Antibody Fv variants against a Nannocystis DUF4404 family protein

The target was a DUF4404 family protein from Nannocystis, or possibly one domain of it: MSHTDQLRQTLTHLHHELESVSTADPEVRGMLTQTLREIADRLSARGGEVATQPTTAIADVETVDLLRASARQFEADHPQVATAIESVVDALSRMGI

The starting Fv, with its heavy (H:) and light (L:) chains each numbered sequentially, was: VH: EVQLVQSGAEVKKPGSSVKVSCKASGGTFSDYEISWVRQAPGQGLEWMGGIIVSYNLRNYAQKFQGRVTITADESTSTAYMELSSLRSEDTAVYYCARNSIKDPNMLESWGQGTLVTVSS VL: NFMLTQPHSVSESPGKTVTISCTRSSGSIGSSGVYWYQQRPGSAPTTVIYRNSNRPSGVPDRFSGSIDSSSNSASLTISGLKTEDEADYYCQSGDKGEKYLVFGGGTKLTVL

Backbone model:
Amino acid sequence: MSHTDQLRQTLTHLHHELESVSTADPEVRGMLTQTLREIADRLSARGGEVATQPTTAIADVETVDLLRASARQFEADHPQVATAIESVVDALSRMGI
Amino acid sequence: EVQLVQSGAEVKKPGSSVKVSCKASGGTFSDYEISWVRQAPGQGLEWMGGIIVSYNLRNYAQKFQGRVTITADESTSTAYMELSSLRSEDTAVYYCARNSIKDPNMLESWGQGTLVTVSS
Amino acid sequence: NFMLTQPHSVSESPGKTVTISCTRSSGSIGSSGVYWYQQRPGSAPTTVIYRNSNRPSGVPDRFSGSIDSSSNSASLTISGLKTEDEADYYCQSGDKGEKYLVFGGGTKLTVL
């Protein structure tokens, strides 16, 4: 599985976990959703699903820091969401973020 | 109740592209996950790919990678599937279907299907 | 990726019981759920079993689903067969990562 495929997998899984949680803070959920949309858009911009220029950045340090902060906010009440966010962070790390 | 209405049948030449639309009603379209499934005449169902609308996140079956593009337009509550470099083997009925929110491996609402015929 | 293999066709008389198998090539059957769809000619598929063994509202209880871990297969069982059950039946599962959906090749059920 390519690194971009692994990132798509972790984003898909996080989306499904977020949909299962009804009581999350709407501000945190909204911020997280927007961040994930930005990552997904950058994945699509990287040559449609076939990478020909693998050096394009998908996310930056600020984005990773925001994801880690979000994971900490979910840890107590929704550990499955926190784990899914950390999987996204790990996938981004493997792509050189 | 979710309803999916697809665009009409198309006849295409080899080497061209087709774009099939899937208009949703019922529920909140931004929450949808939409899959595209095709069925060649006398053949089985084949998953092509899908889109998580809220994230604009697309996943494609490896067989179609590079030829298929799936998009969504939230302002019109419409998903699209475009298949390029058409061959006669692409003659099929193309379905859109909504993945269940609670169980995303299940396709719970299906469009009526769109016949695409590829002939010279 | 994995494959789901179904018999091409099965047939049985009205009132009898038929079982349609669905064998998974790699990974454990049922871990991501097994879904069964009925498709009549000219129509879109409809769900008859979800998450291995559950029936949607409106599906008769003579439809049942099961998992056999030892053969890595799922089964759709239809008892008290009716002529209206004549259709194509597909099993389907998702991958562990929830990224892909995979259909079996389909089984044509004839009710003689």

All structures and all shifts in binding were computational predictions, and none was checked by experiment.

Design 1. H:I101→L performed on a par with the starting Fv in silico, so the start remained the running best. Isoleucine and leucine at this CDR-H3 position each only grazed target E19, which may explain why the shape of the side chain mattered little. Elsewhere, H:D31 no longer sat near the like charge of E19, and L:K99 lost its packing against target R8.

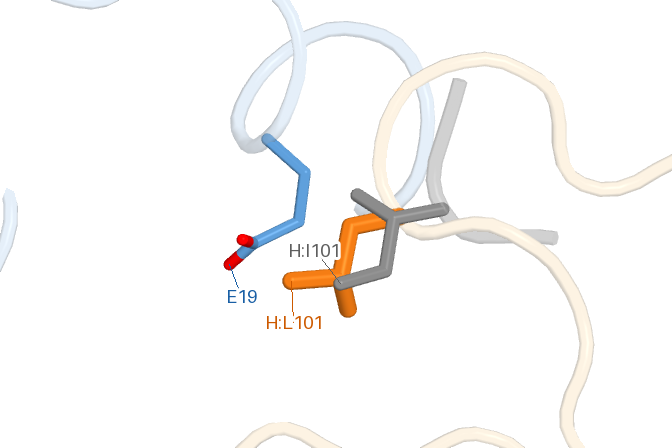
H:I101→L is shown beside target E19, with the old side chain in gray, the new one in orange and the target in blue. In every panel, a dashed line is a polar contact in that particular model; the discussion ignores those that don't recur across predictions.

Design 2. H:E33→H/H:Y55→H underperformed the running best by a wide margin in silico. H:E33 in CDR-H1 had hydrogen-bonded to target H16, while H:Y55 in CDR-H2 had rested against target H15, T33 and L36. The variant could not be placed reliably on the target. A smaller, more polar ring may have suited the patch around L36 poorly, but the effects of the two mutations could not be separated.

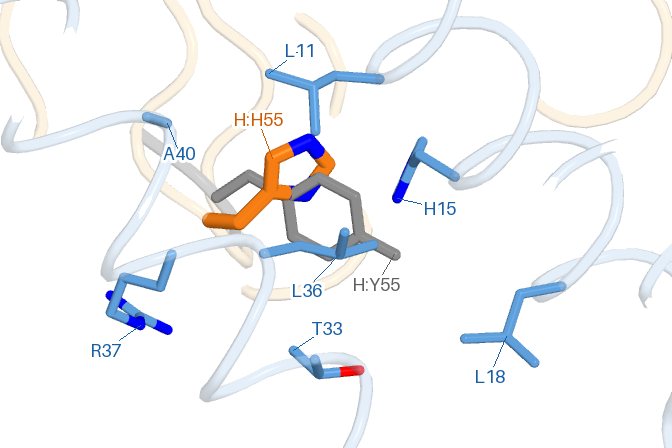
H:Y55→H is shown among target residues including H15, T33, L36 and R37.

Design 3. With H:E33→R/H:Y55→L, the Fv roughly matched the running best in silico, and the pair was not kept. Arginine gave up the hydrogen bond to target H16 and only brushed T12 and H15. Leucine retained the tyrosine's contacts with target H15 and L36 but not T33. New hydrogen bonds joined H:S54 to target H15 and the H:K102 backbone to H16, while L:E98 lost its bond to target H13. Gains and losses may have cancelled.

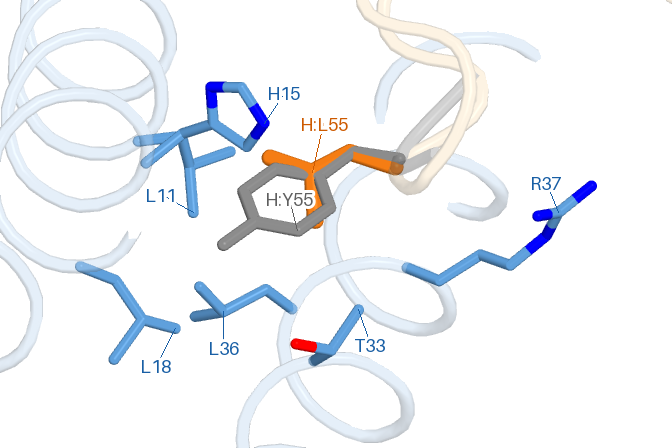
H:Y55→L is shown with target L11, H15, L18, T33, L36 and R37.

Design 4. H:E33→I/H:L57→E greatly underperformed in silico, and no dependable binding mode emerged. Isoleucine could not supply the side-chain hydrogen bond from H:E33 to target H16. In CDR-H2, glutamate put a charge where H:L57 had nestled against target L11, T12 and A40. Burying a carboxylate on a largely nonpolar surface is usually costly, although either mutation could have been responsible.

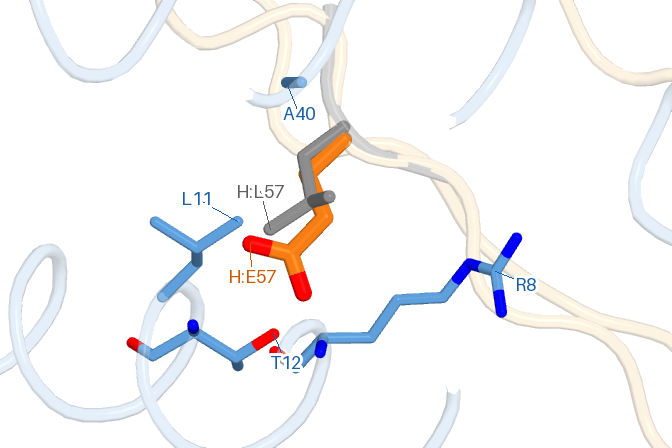
H:L57→E, with the variant laid onto the earlier design's pose, is shown near target R8, L11, T12 and A40.

Design 5. The pair H:E33→S/L:E98→P underperformed the running best severely in silico. Both glutamates had hydrogen-bonded to target H16, and L:E98, in CDR-L3, had also bonded to target H13. Serine has a much shorter reach, and proline has no polar side chain and constrains the backbone. The target histidines plausibly lost their partners, but the modelled complex was too uncertain to show this.

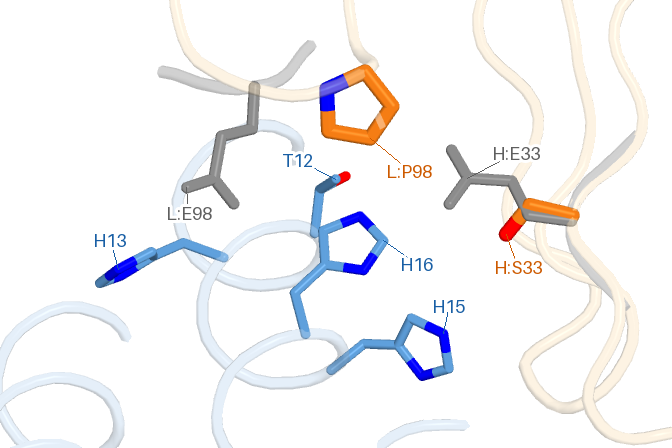
L:E98→P and H:E33→S are shown with target T12, H13, H15 and H16.

Design 6. H:S54→I outperformed the starting Fv in silico and became the running best. This CDR-H2 serine had held target R37 through a backbone hydrogen bond. Isoleucine preserved that bond and added packing against target T33. The neighbouring H:Y55 also gained contact with R37, although L:K99 lost contact with target R8. The likely benefit was extra nonpolar contact, obtained without sacrificing the polar one.

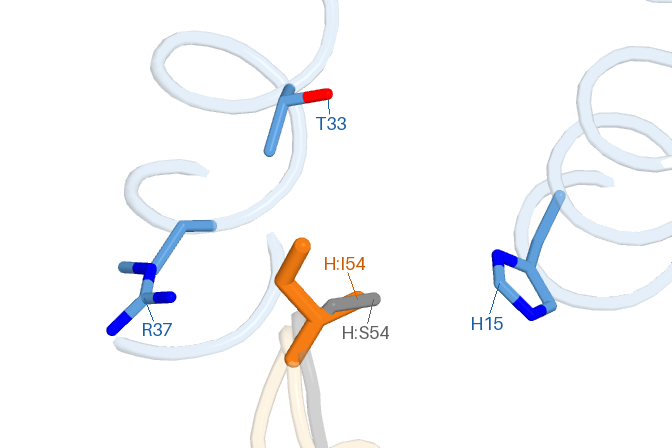
H:S54→I is shown with target H15, T33 and R37.

Design 7. In silico, H:L57→T/L:E98→P underperformed the new running best by a large margin. H:L57 had lain against target L11 and T12, and L:E98 had hydrogen-bonded to target H13 and H16 while also resting against H16. The variant's position on the target was unresolved. Threonine's smaller nonpolar surface could have contributed, as could the proline, which was also present in design 5.

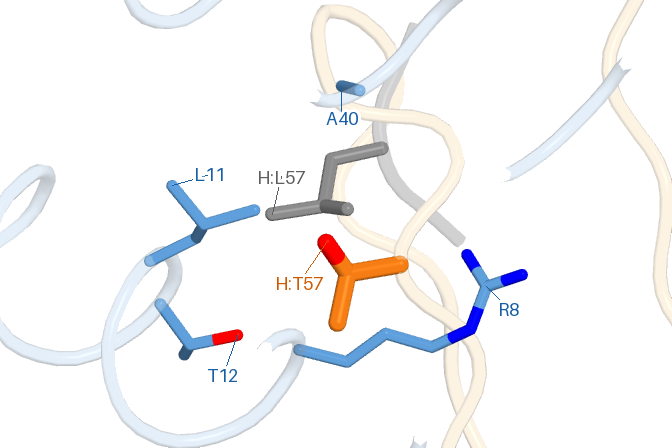
H:L57→T is shown with target R8, L11, T12 and A40.

Design 8. L:G97→L made no appreciable difference in silico and was not carried forward. The CDR-L3 glycine had made only glancing contact with target Q9 and H13. Leucine settled against Q9, but the adjacent L:E98 lost its hydrogen bond to H13, so the added bulk appeared to trade one interaction for another.

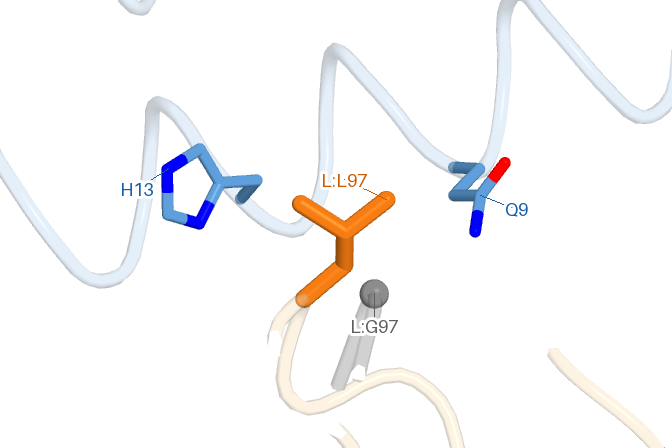
L:G97→L is shown beside target Q9 and H13.

Design 9. H:E33→D/H:P104→L underperformed the running best in silico. The shorter aspartate touched and hydrogen-bonded to target H15 instead of H16. In CDR-H3, leucine spread across target H15, H16 and E19, where proline had met only H16. Meanwhile H:L57 lost contact with target T12, and L:E98 lost its bond to target H13. The new local contacts may have come at the expense of the fit elsewhere.

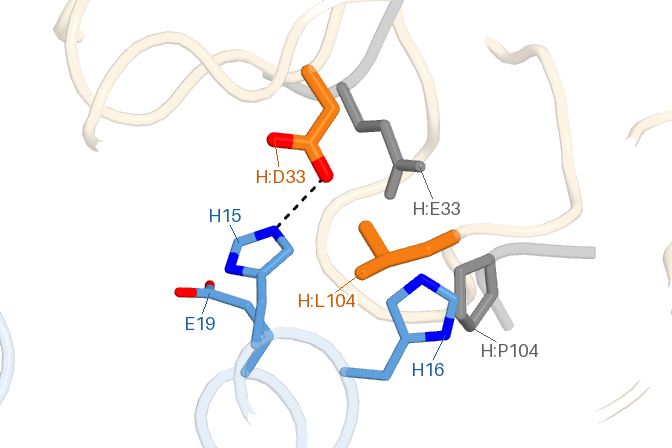
H:P104→L and H:E33→D are shown with target H15, H16 and E19.

Design 10. The Fv carrying H:Y55→F/L:G97→E heavily underperformed in silico and gave no trustworthy model of the complex. The first mutation removed the hydroxyl from a tyrosine that had contacted target H15, T33, L36 and R37. The second replaced a flexible glycine with an acid next to L:E98. This design alone could not show which change mattered.

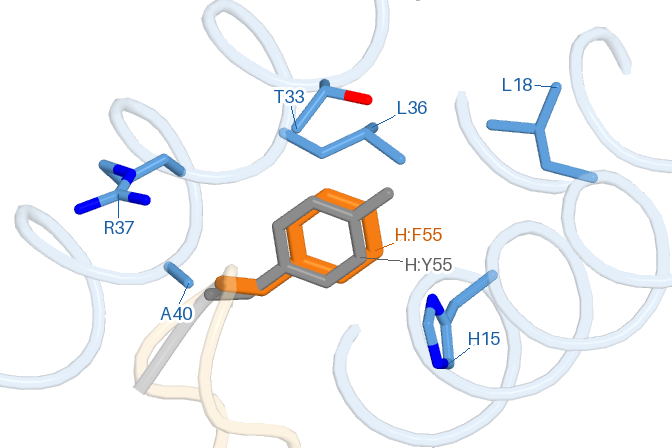
H:Y55→F is shown with target H15, L18, T33, L36, R37 and A40.

Design 11. H:Y55→F on its own also underperformed the running best greatly in silico, so it was sufficient to account for the previous result. No reliable placement showed what became of the contacts with target H15, T33, L36 and R37. The tyrosine's contacts did not explain the loss: they included no hydrogen bond, and leucine, which also lacks a hydroxyl, had been tolerated in design 3.

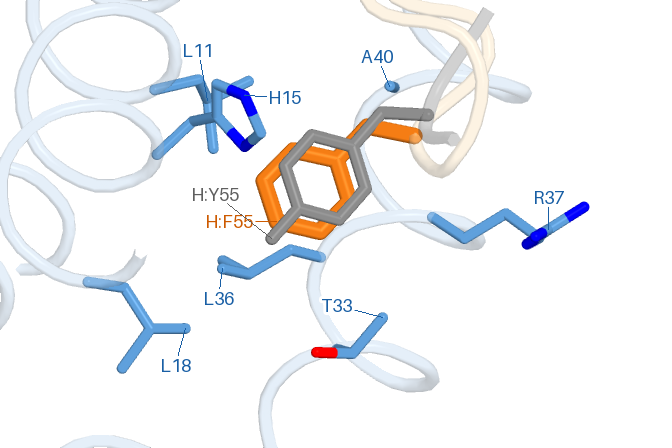
H:Y55→F is shown among target residues including L11, H15, T33, L36 and R37.

Design 12. H:K102→G outperformed the running best in silico and was carried forward alongside H:S54→I. The CDR-H3 lysine had made no persistent contact with the target, whereas glycine formed a backbone hydrogen bond to target E19. Glycine can adopt backbone angles that are unfavorable for other residues, and this freedom may have let the loop turn toward the acid.

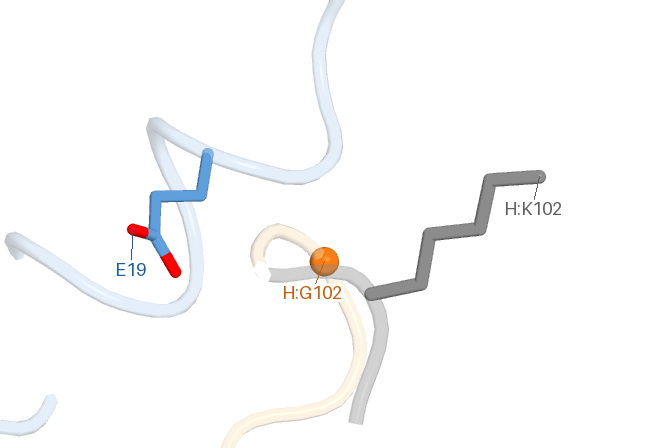
H:K102→G is shown beside target E19.

Design 13. H:Y55→L/H:S100→E became the running best, having outperformed design 12 in silico. Leucine kept the packing against target H15, L36 and R37 and gave up T33, which H:I54 also covered. In CDR-H3, H:S100 had skimmed target E19, and the glutamate made no lasting target contact. These contacts offered no clear reason for the gain, and neither mutation was tested alone, so the credit belonged to the pair.

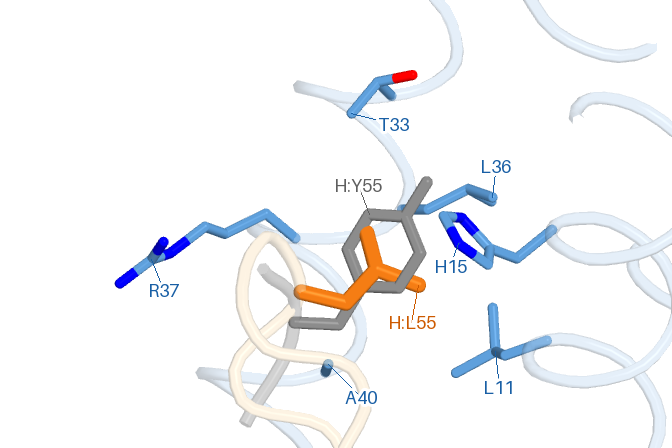
H:Y55→L is shown with target L11, H15, T33, L36, R37 and A40.

Design 14. H:R58→P/L:K99→R came out level with the running best in silico and was set aside. H:R58 in CDR-H2 had been marginally in touch with target R8 and S44, and proline just reached R8. In CDR-L3, arginine kept the lysine's contact with target Q9 and extended to H13. Backbone hydrogen bonds linked L:G97 to target H13 and L:E98 to H16, against which L:E98 also packed, while H:I101 lost contact with target E19. A richer light-chain interface thus brought no net predicted gain.

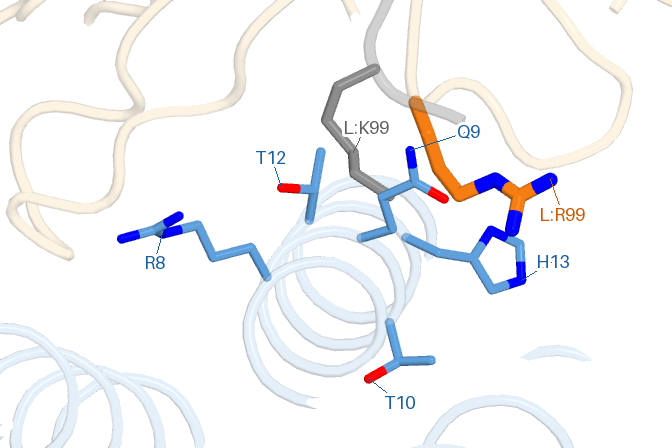
L:K99→R is shown with target R8, Q9, T10, T12 and H13.

Design 15. L:G97→T neither outperformed nor underperformed the running best in silico, and glycine was retained. Glycine had lain at the fringe of target Q9, and threonine made only faint contact with Q9 and H13. Together with design 8, this suggested a peripheral position with room for an uncharged side chain but little to gain from one.

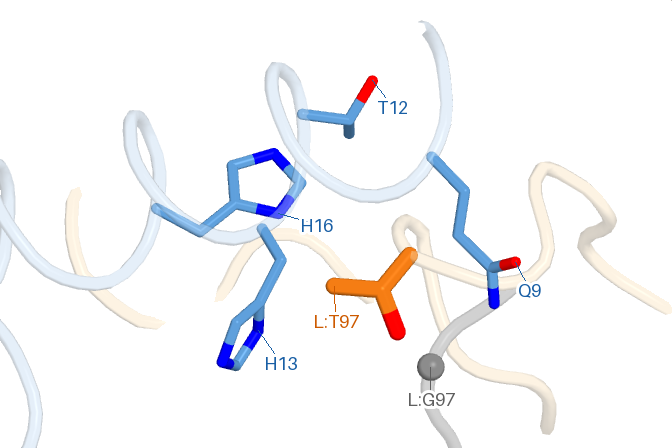
L:G97→T, with the old binder laid onto the new pose, is shown near target Q9, T12, H13 and H16.

Design 16. H:I52→H/L:K99→S underperformed drastically in silico, leaving the binding mode uncertain. H:I52 in CDR-H2 had sat against target T12 and H15, about a helical turn apart, and L:K99 had lain along target Q9. Histidine replaced a branched hydrocarbon with a polar ring, and serine was probably too short to stand in for lysine. Either change could have undermined the fit.

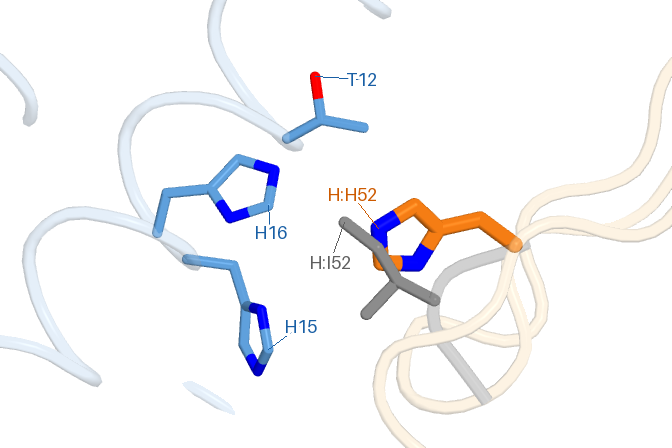
H:I52→H is shown with target T12, H15 and H16.

Design 17. After H:P104→V, performance in silico was essentially unchanged, and the running best kept its proline. Valine leaned against target H16 as proline had. A compact nonpolar side chain therefore seemed adequate here, without any special need for the proline ring.

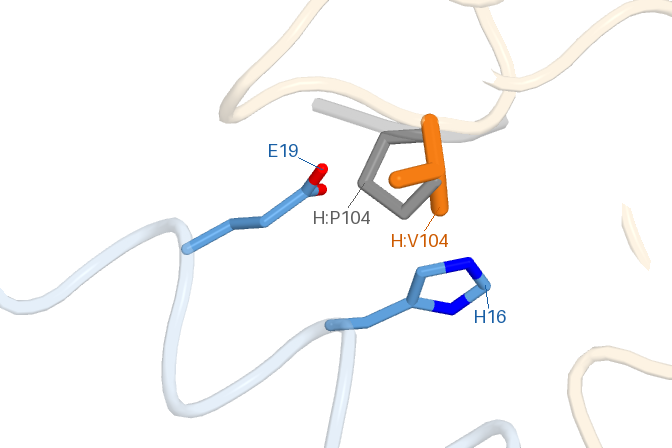
H:P104→V is shown beside target H16 and E19.

Design 18. H:N59→F/H:P104→T underperformed the running best by a wide margin in silico. In CDR-H2, phenylalanine exchanged the asparagine's hydrogen bond to target T12 for packing against R8 and T12. Threonine kept contact with target H16 and added a hydrogen bond to it. L:E98 gained contact with target M1, but H:I101 parted from target E19 and L:K99 from Q9. The bulky ring may have shifted the Fv, although a cost from the polar threonine could not be excluded.

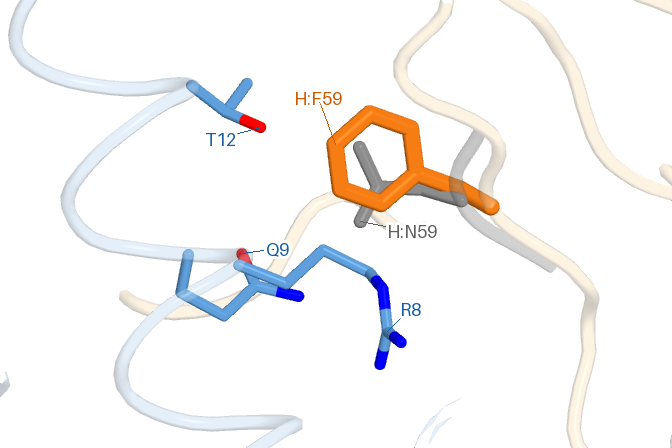
H:N59→F is shown with target R8, Q9 and T12.

The best design overall was design 13, which carried H:S54→I/H:Y55→L/H:S100→E/H:K102→G. It far outperformed the starting Fv in silico, and its interface was predicted with confidence.

Its sequence was: VH: EVQLVQSGAEVKKPGSSVKVSCKASGGTFSDYEISWVRQAPGQGLEWMGGIIVILNLRNYAQKFQGRVTITADESTSTAYMELSSLRSEDTAVYYCARNEIGDPNMLESWGQGTLVTVSS VL: NFMLTQPHSVSESPGKTVTISCTRSSGSIGSSGVYWYQQRPGSAPTTVIYRNSNRPSGVPDRFSGSIDSSSNSASLTISGLKTEDEADYYCQSGDKGEKYLVFGGGTKLTVL

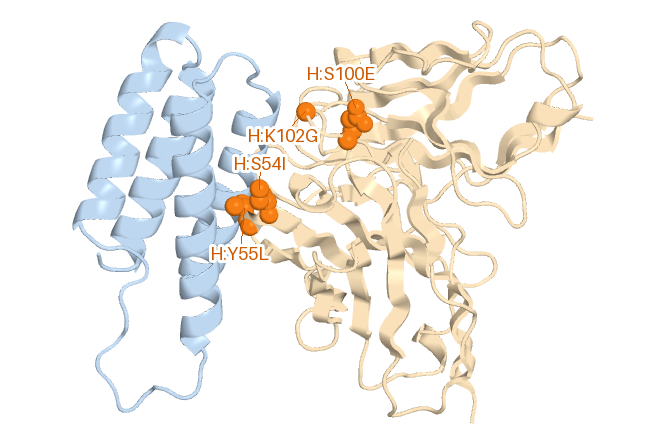
The final complex is shown with the target in pale blue, the binder in pale orange and the side chains that differ from the start as orange spheres.

The predictions favored a binder that laid aliphatic CDR-H2 side chains across the target's helices: H:I52 on T12 and H15, H:I54 on T33, H:L55 on H15, L36 and R37, and H:L57 on R8, L11 and T12. Polar contacts accompanied this patch, with hydrogen bonds from H:N59 to target T12 and from H:E33 to target H16. Target R37 was held by a backbone hydrogen bond from H:I54 and a salt bridge from the framework residue H:E74. In CDR-H3, the models favored glycine at H:102, next to the contact between H:I101 and target E19, and accepted proline or valine at H:104 against H16. A long basic side chain at L:99, lysine or arginine, covered target Q9. The gains traceable to single mutations came from isoleucine at H:54 and glycine at H:102.

The clearest substitution to avoid, on these predictions, was phenylalanine at H:55. Other warnings came from paired mutations and were less certain: histidine at H:52 or H:55, polar or charged residues at H:57, phenylalanine at H:59, leucine or threonine at H:104, proline at L:98 and serine at L:99. Glutamate remained the safest choice at H:33, although arginine was tolerated alongside H:L55. Added contacts at the edge of the site, around L:97, brought no predicted improvement in binding.